# Substitution by substitution: a nanobody against MPRIP

The target is human myosin phosphatase Rho-interacting protein (MPRIP), represented by this sequence: KPIYGGWLLLAPDGTDFDNPVHRSRKWQRRFFILYEHGLLRYALDEMPTTLPQGTINMNQCTDVVDGEGRTGQKFSLCILTPEKEHFIRAETKEIVSGWLEMLMVYPR

The starting binder is a 124-residue nanobody: EVQLVESGGGLVQPGGSLRLSCAASGFRFSNYTMAWYRQAPGKGRELVARIYSAGSTYYADSVKGRFTISRDNAKNTLYLQMNSLRPEDTAVYYCAAKLYAGRIDFTEDAYDYWGQGTLVTVSS

A model of the two together, with the target as the first chain:
């Protein structure tokens, strides 16, 4: 059922990178799990039974794009849904590229 | 360069106690699930205890109540406190580290890094 996972940094909900106050916010360290049917959930640790802090329905995702222009951070992605934007950041190019490959199949 | 170096093994009488340590370097320790495995002569390697990055633990039935796994993320060190030791606990004990990353199979216990082991002998 789970098909991909790993630690990522997640921007706090509602972060507006054009707002200087928001740009100082600490990114949240979360363990992400992508499930076969498009649920992307994140939690405080790697146990699949840990209560998730949040989820992203990739089946409602409209785009997954490079995030560096918006966030100012290397190895970042923006996941666009109708309700909000999600910003994630990896430690390396290899990690973010793997996530992009897995996630980019969902936008229509 | 990743290293896991176990220490604390030795000879102890039944009912005794030992504390094993595993010094880790070369990776972001706080992201890894850590475990102790053991292998007795002529037997397969078996899980003793596992500790997840945030501190949740799992113990094999054979050691519950006697062994305590713990970690100090500031010192990059994994521990195993072994109490009420029995002759059947005699084994080489190995430190192991796993990063759940990429294509995941939660049913598999393949660990990415292993130490060289430390011998624990429980005998009169």
């Amino acid at each position: 059922k789970p098909i991909y996972g790993g630690w990522l940094l997640l921007a706090p909900d509602g972060t507006d990178f054009d707002n200087p106050v928001h740009r100082s916010r600490k990114w949240q360290r979360r363990f992400f799990i992508l499930y076969e049917h498009g649920l992307l959930r994140y939690a405080l640790d790697e146990m699949p039974t840990t209560l998730p802090q949040g989820t992203i329905n990739m089946n409602q995702c409209t785009d997954v794009v490079d995030g560096e222009g918006r966030t100012g951070q290397k190895f970042s992605l923006c996941i666009l849904t109708p309700e909000k934007e999600h910003f994630i950041r990896a430690e390396t190019k290899e990690i973010v590229s793997g996530w992009l490959e897995m996630l980019m199949v969902y936008p229509r | 360069e990743v290293q896991l170096v176990e220490s604390g093994g030795g000879l102890v009488q039944p009912g005794g106690s030992l504390r094993l340590s595993c010094a880790a370097s070369g990776f972001r320790f706080s992201n890894y699930t850590m475990a102790w495995y053991r292998q007795a002569p002529g037997k397969g390697r078996e899980l003793v205890a596992r500790i997840y990055s945030a501190g949740s633990t799992y113990y094999a039935d054979s050691v519950k109540g006697r062994f305590t796994i713990s970690r100090d993320n500031a010192k990059n060190t994994l521990y195993l406190q072994m109490n009420s030791l029995r002759p059947e606990d005699t084994a080489v004990y190995y430190c192991a580290a796993k990063l759940y990353a990429g294509r995941i199979d939660f049913t598999e216990d393949a660990y990415d890094y292993w130490g060289q082991g430390t011998l624990v002998t429980v005998s009169s």

The site spans target strands carrying Tyr4, Gly5, Trp7, Arg29, Phe31 and Ile33, along with a loop of Asp45, Glu46, Met47 and Pro48. The target's Pro2, Glu91 and helical Met102 also take part. Numbering runs sequentially along each chain and follows no antibody scheme.

All structures and changes in binding here come from computation, with nothing measured.

## 1. Asn31Leu + Ala54Asn

Problem: Is Asn31Leu + Ala54Asn expected to enhance or reduce affinity?

Solution: It is expected to reduce it sharply. In the starting binder, Asn31 of CDR1 rests against target Trp7 and hydrogen-bonds to both Trp7 and Arg29, while Ala54 of CDR2 touches target Asp45. Leucine's side chain cannot form hydrogen bonds, but the mutant has no reliable bound model and neither substitution can be singled out.

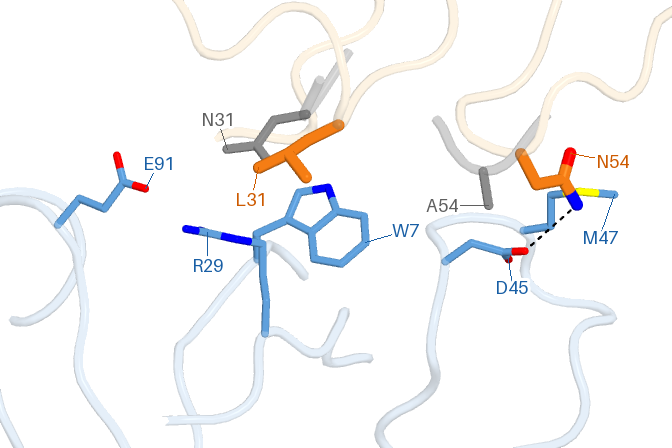
Asn31Leu + Ala54Asn, with old side chains in gray, new ones in orange and target Trp7, Arg29, Asp45, Met47 and Glu91 in blue. Here and below, any dashes link polar atoms that lie close in one sampled model; some don't hold up in repeat predictions, and the text doesn't count them.

## 2. Ala54Asn + Gly102Val

Problem: Suppose Ala54Asn + Gly102Val is introduced. Is binding predicted to drop?

Solution: Yes, it is predicted to drop steeply. Gly102 in CDR3 normally makes a backbone-to-backbone hydrogen bond with target Gly5. Branched valine might obstruct that close approach, but position 54 changes too, and the mutant's placement is uncertain.

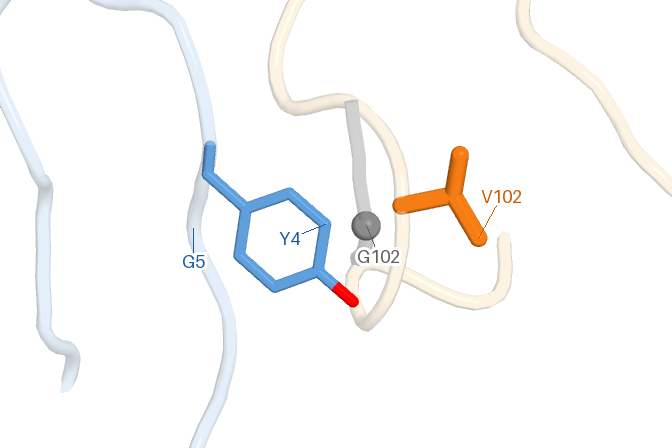
Gly102Val beside target Tyr4 and Gly5.

## 3. Ala54Gly + Ala101Thr

Problem: Does Ala54Gly + Ala101Thr retain, exceed or fall short of the starting design's predicted binding?

Solution: It far exceeds it in the prediction, and both substitutions are carried forward. Without its methyl group, binder position 54 only grazes target Asp45 and Glu46. Binder Thr101, like the alanine before it, hardly meets target Gly5 and Gly6. These contacts do not explain the gain, which could come from either substitution or both.

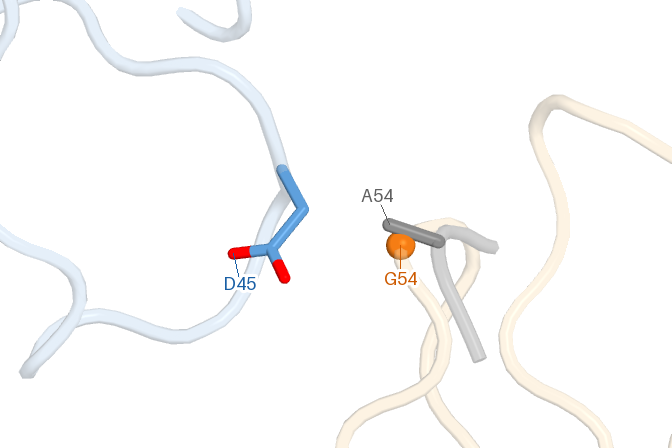
Ala54Gly beside target Asp45.

## 4. Gly54Asn

Problem: Should we expect Gly54Asn to raise or lower affinity?

Solution: It is expected to lower it greatly. Binder Gly54 lies at the edge of target Asp45 and Glu46, and asparagine leaves no dependable pose, perhaps because space is tight or the loop needs glycine's flexibility. Asn54 could therefore account for the first two losses, leaving Leu31 and Val102 unjudged.

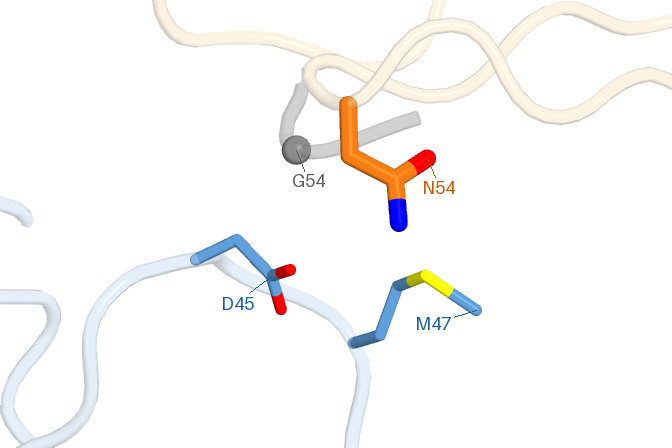
Gly54Asn with target Asp45 and Met47.

## 5. Ser53Lys + Gly54Ala

Problem: If Ser53Lys + Gly54Ala is introduced, is binding predicted to fall?

Solution: Yes, a large fall is predicted. Binder Ser53 makes two hydrogen bonds with target Glu46, one involving backbone, whereas the mutant cannot be placed with confidence. Lysine complements the acid's charge but may be too long for serine's spot. The methyl group restored at position 54 could share the blame.

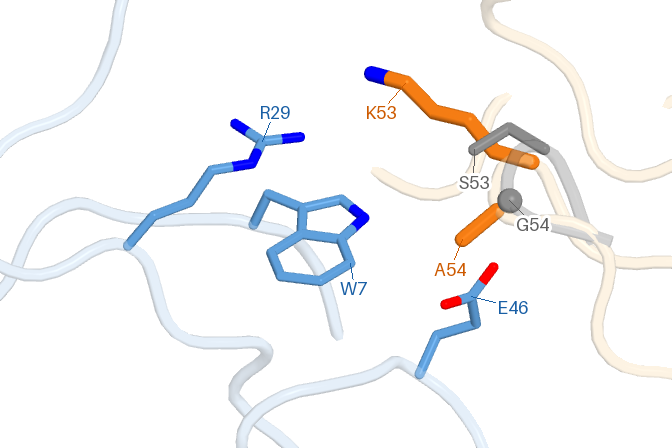
Ser53Lys + Gly54Ala with target Trp7, Arg29 and Glu46, the old binder overlaid on the new pose.

## 6. Asn31Glu

Problem: Does Asn31Glu match, beat or trail the predicted binding of the best design so far?

Solution: It is predicted to roughly match it and is not kept. Binder Glu31 preserves the contacts with target Trp7 and turns the hydrogen bond to Arg29 into a salt bridge. It also approaches target Glu91, where repulsion may cancel the benefit.

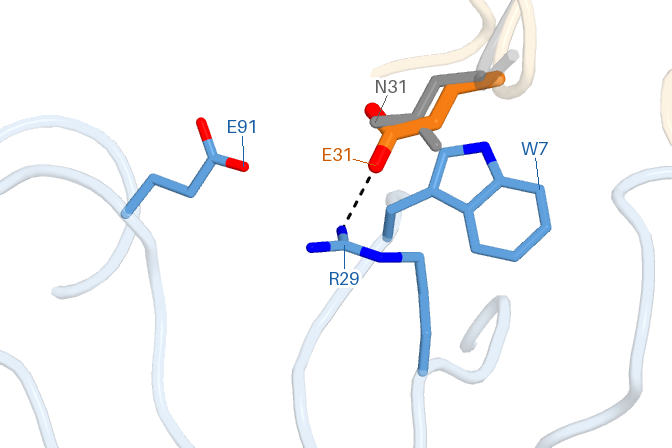
Asn31Glu with target Trp7, Arg29 and Glu91.

## 7. Asn31Met

Problem: Is Asn31Met expected to be affinity-enhancing or affinity-reducing?

Solution: It is expected to be neither, so asparagine stays. Binder Met31 keeps the backbone hydrogen bond to target Trp7 and lies against both Trp7 and Arg29. That packing, plus new contacts from binder Gly54 and Ile104, may offset the lost hydrogen bond to Arg29.

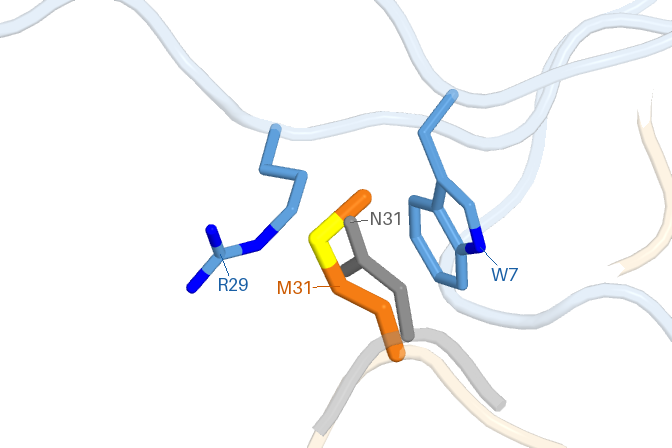
Asn31Met with target Trp7 and Arg29.

## 8. Asn31Asp

Problem: Assume Asn31Asp is introduced. Is binding predicted to drop?

Solution: No, it is predicted to rise, and Asp31 is carried forward. Aspartate is about the size of asparagine and keeps the contacts with target Trp7 while forming a salt bridge with Arg29. Glutamate makes that bridge without a gain, so the shorter side chain probably positions the charge better.

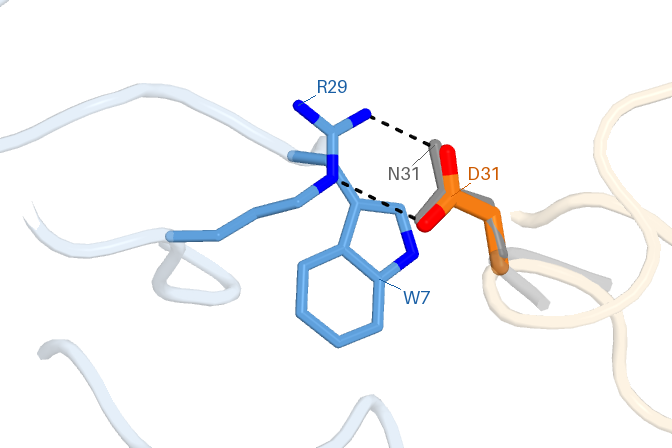
Asn31Asp with target Trp7 and Arg29.

## 9. Phe106Trp

Problem: Does Phe106Trp retain, exceed or fall short of the predicted binding of the best design so far?

Solution: It is predicted to fall slightly short. Phe106 in CDR3 nestles against target Pro2, Ile33 and Pro48. Tryptophan also reaches target Phe31 and Glu46, but binder Ile104 loses contact with target Tyr4. The larger ring may gain its extra surface by unsettling its own loop.

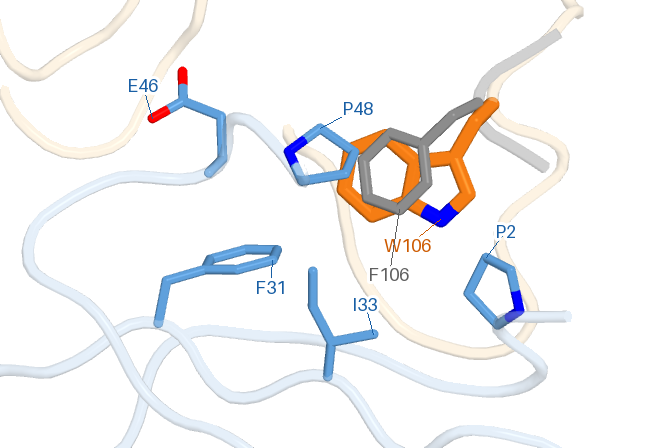
Phe106Trp with target Pro2, Phe31, Ile33, Glu46 and Pro48.

## 10. Phe106His

Problem: Is Phe106His expected to strengthen or weaken binding?

Solution: It is expected to weaken it greatly. Histidine still touches target Pro48 and adds a hydrogen bond to the Glu46 backbone, but gives up Pro2 and Ile33. Binder Arg103 also leaves target Met102. A smaller, more polar ring apparently covers this hydrophobic patch poorly.

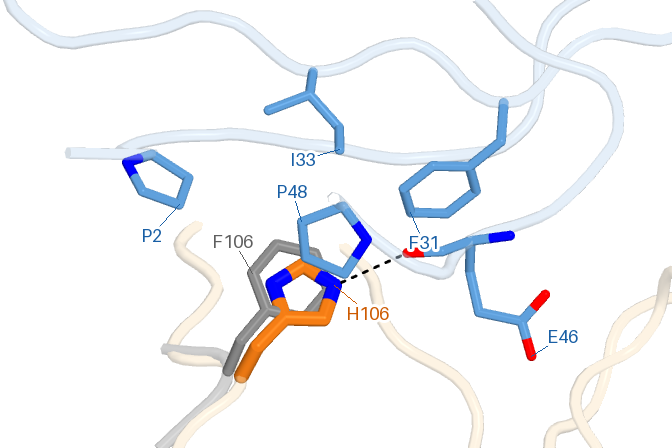
Phe106His with target Pro2, Phe31, Ile33, Glu46 and Pro48.

## 11. Phe106Val

Problem: With Phe106Val in place, is binding predicted to decline?

Solution: Yes, the predicted decline is large. Valine makes no lasting contact with the target. Binder Ile104 picks up target Ile33, while binder Arg103 again loses target Met102. Hydrophobic character seems insufficient here without the reach of a ring.

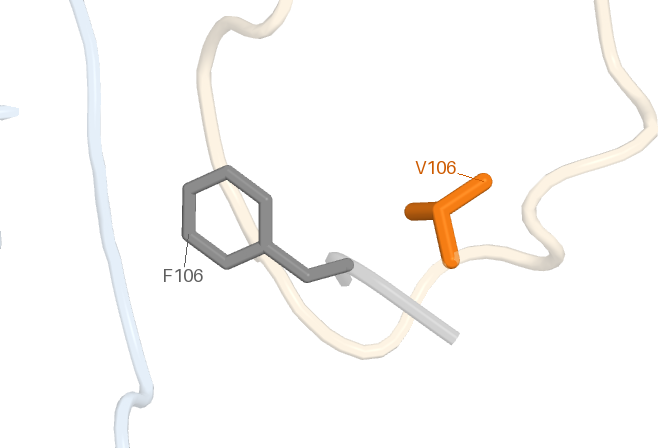
Phe106Val, with the old binder overlaid on the new pose and no target residue near enough to draw.

## 12. Phe106Tyr

Problem: Does Phe106Tyr match, beat or trail the predicted binding of the best design so far?

Solution: It is predicted to beat it slightly, and Tyr106 is carried forward. Tyrosine preserves phenylalanine's contacts with target Pro2, Ile33 and Pro48 and adds a hydrogen bond to the Glu46 backbone. Histidine bonds there too, which suggests that the bond pays off only when the packing survives.

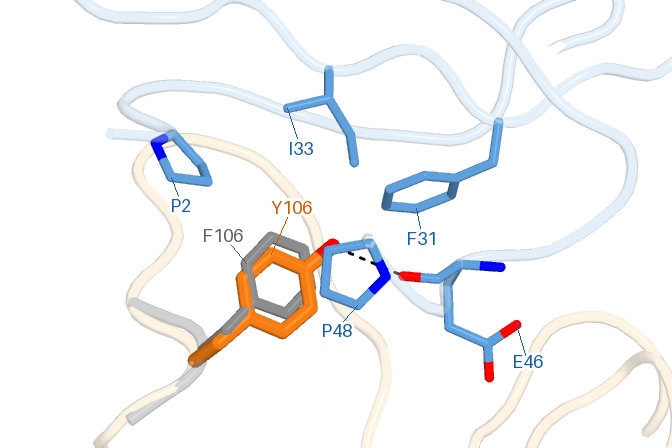
Phe106Tyr with target Pro2, Phe31, Ile33, Glu46 and Pro48.

## 13. Tyr32His

Problem: Is Tyr32His expected to enhance or reduce affinity?

Solution: It is expected to reduce it sharply, with no trustworthy bound model. Tyr32 in CDR1 only brushes target Glu46, so direct contacts do not explain the loss. Its ring may support the loop that presents binder Asp31 and Thr33.

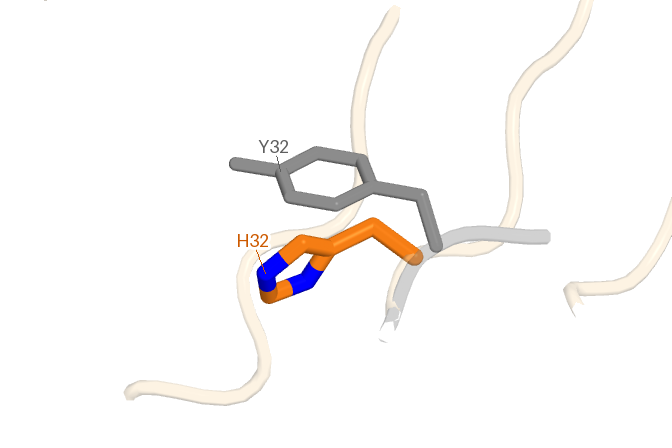
Tyr32His, with no target residue near enough to draw.

## 14. Gly55Tyr

Problem: Suppose Gly55Tyr is introduced. Is binding predicted to drop?

Solution: No, it is predicted to stay about level, and glycine is kept. Either residue at this CDR2 position only skims target Asp45, so the ring probably finds room outside the interface. Binder Arg103 loses target Met102 here at no evident cost, suggesting that this contact is dispensable.

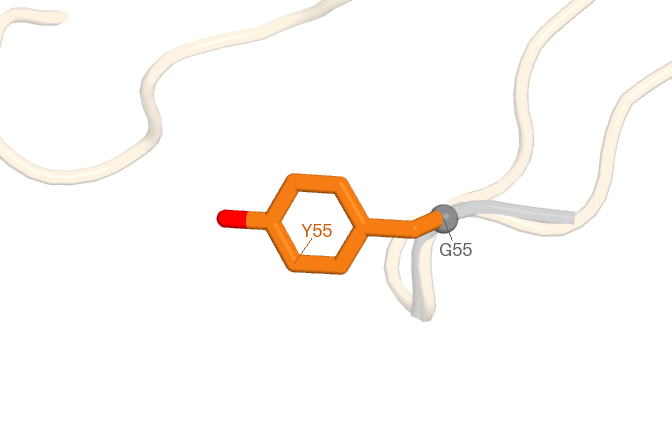
Gly55Tyr, with no target residue near enough to draw.

## What MPRIP wants from a binder

The best design overall carries Asn31Asp + Ala54Gly + Ala101Thr + Phe106Tyr. Its interface is modelled with confidence, and its predicted binding is far better than that of the starting design.

Its sequence is: EVQLVESGGGLVQPGGSLRLSCAASGFRFSDYTMAWYRQAPGKGRELVARIYSGGSTYYADSVKGRFTISRDNAKNTLYLQMNSLRPEDTAVYYCAAKLYTGRIDYTEDAYDYWGQGTLVTVSS

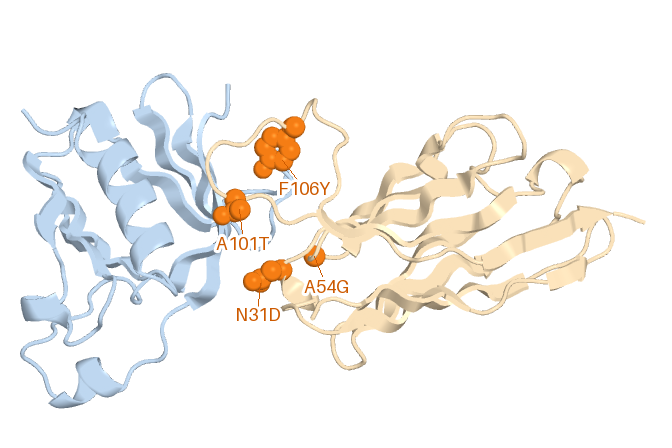
The final complex, with the target in pale blue, the binder in pale orange and the side chains that differ from the start as orange spheres.

In CDR1, the predictions favor a short acid at position 31, set against target Trp7 and paired with Arg29, even though target Glu91 lies close by in the final model. Binder Arg28 forms a salt bridge with that glutamate. Tyrosine is much preferred to histidine at binder position 32, despite its minimal contact.

Along the target's acidic loop, they favor small residues and hydrogen bonds. Binder Thr33 and Ser53 hold target Glu46, with binder Tyr52 and Tyr100 packed against it, and Gly54 makes a backbone hydrogen bond to target Asp45. Gly54 and Thr101 are favored as a pair, their separate contributions unknown. Asn54 is best avoided, as is Lys53 combined with Ala54.

In CDR3, the favored design keeps Gly102 paired with the backbone of target Gly5, and Arg103 and Ile104 against target Tyr4. At position 106, the predictions prefer a six-membered aromatic ring covering target Pro2, Ile33 and Pro48, with tyrosine just ahead of phenylalanine. Tryptophan costs a little predicted binding, while histidine and valine cost a great deal.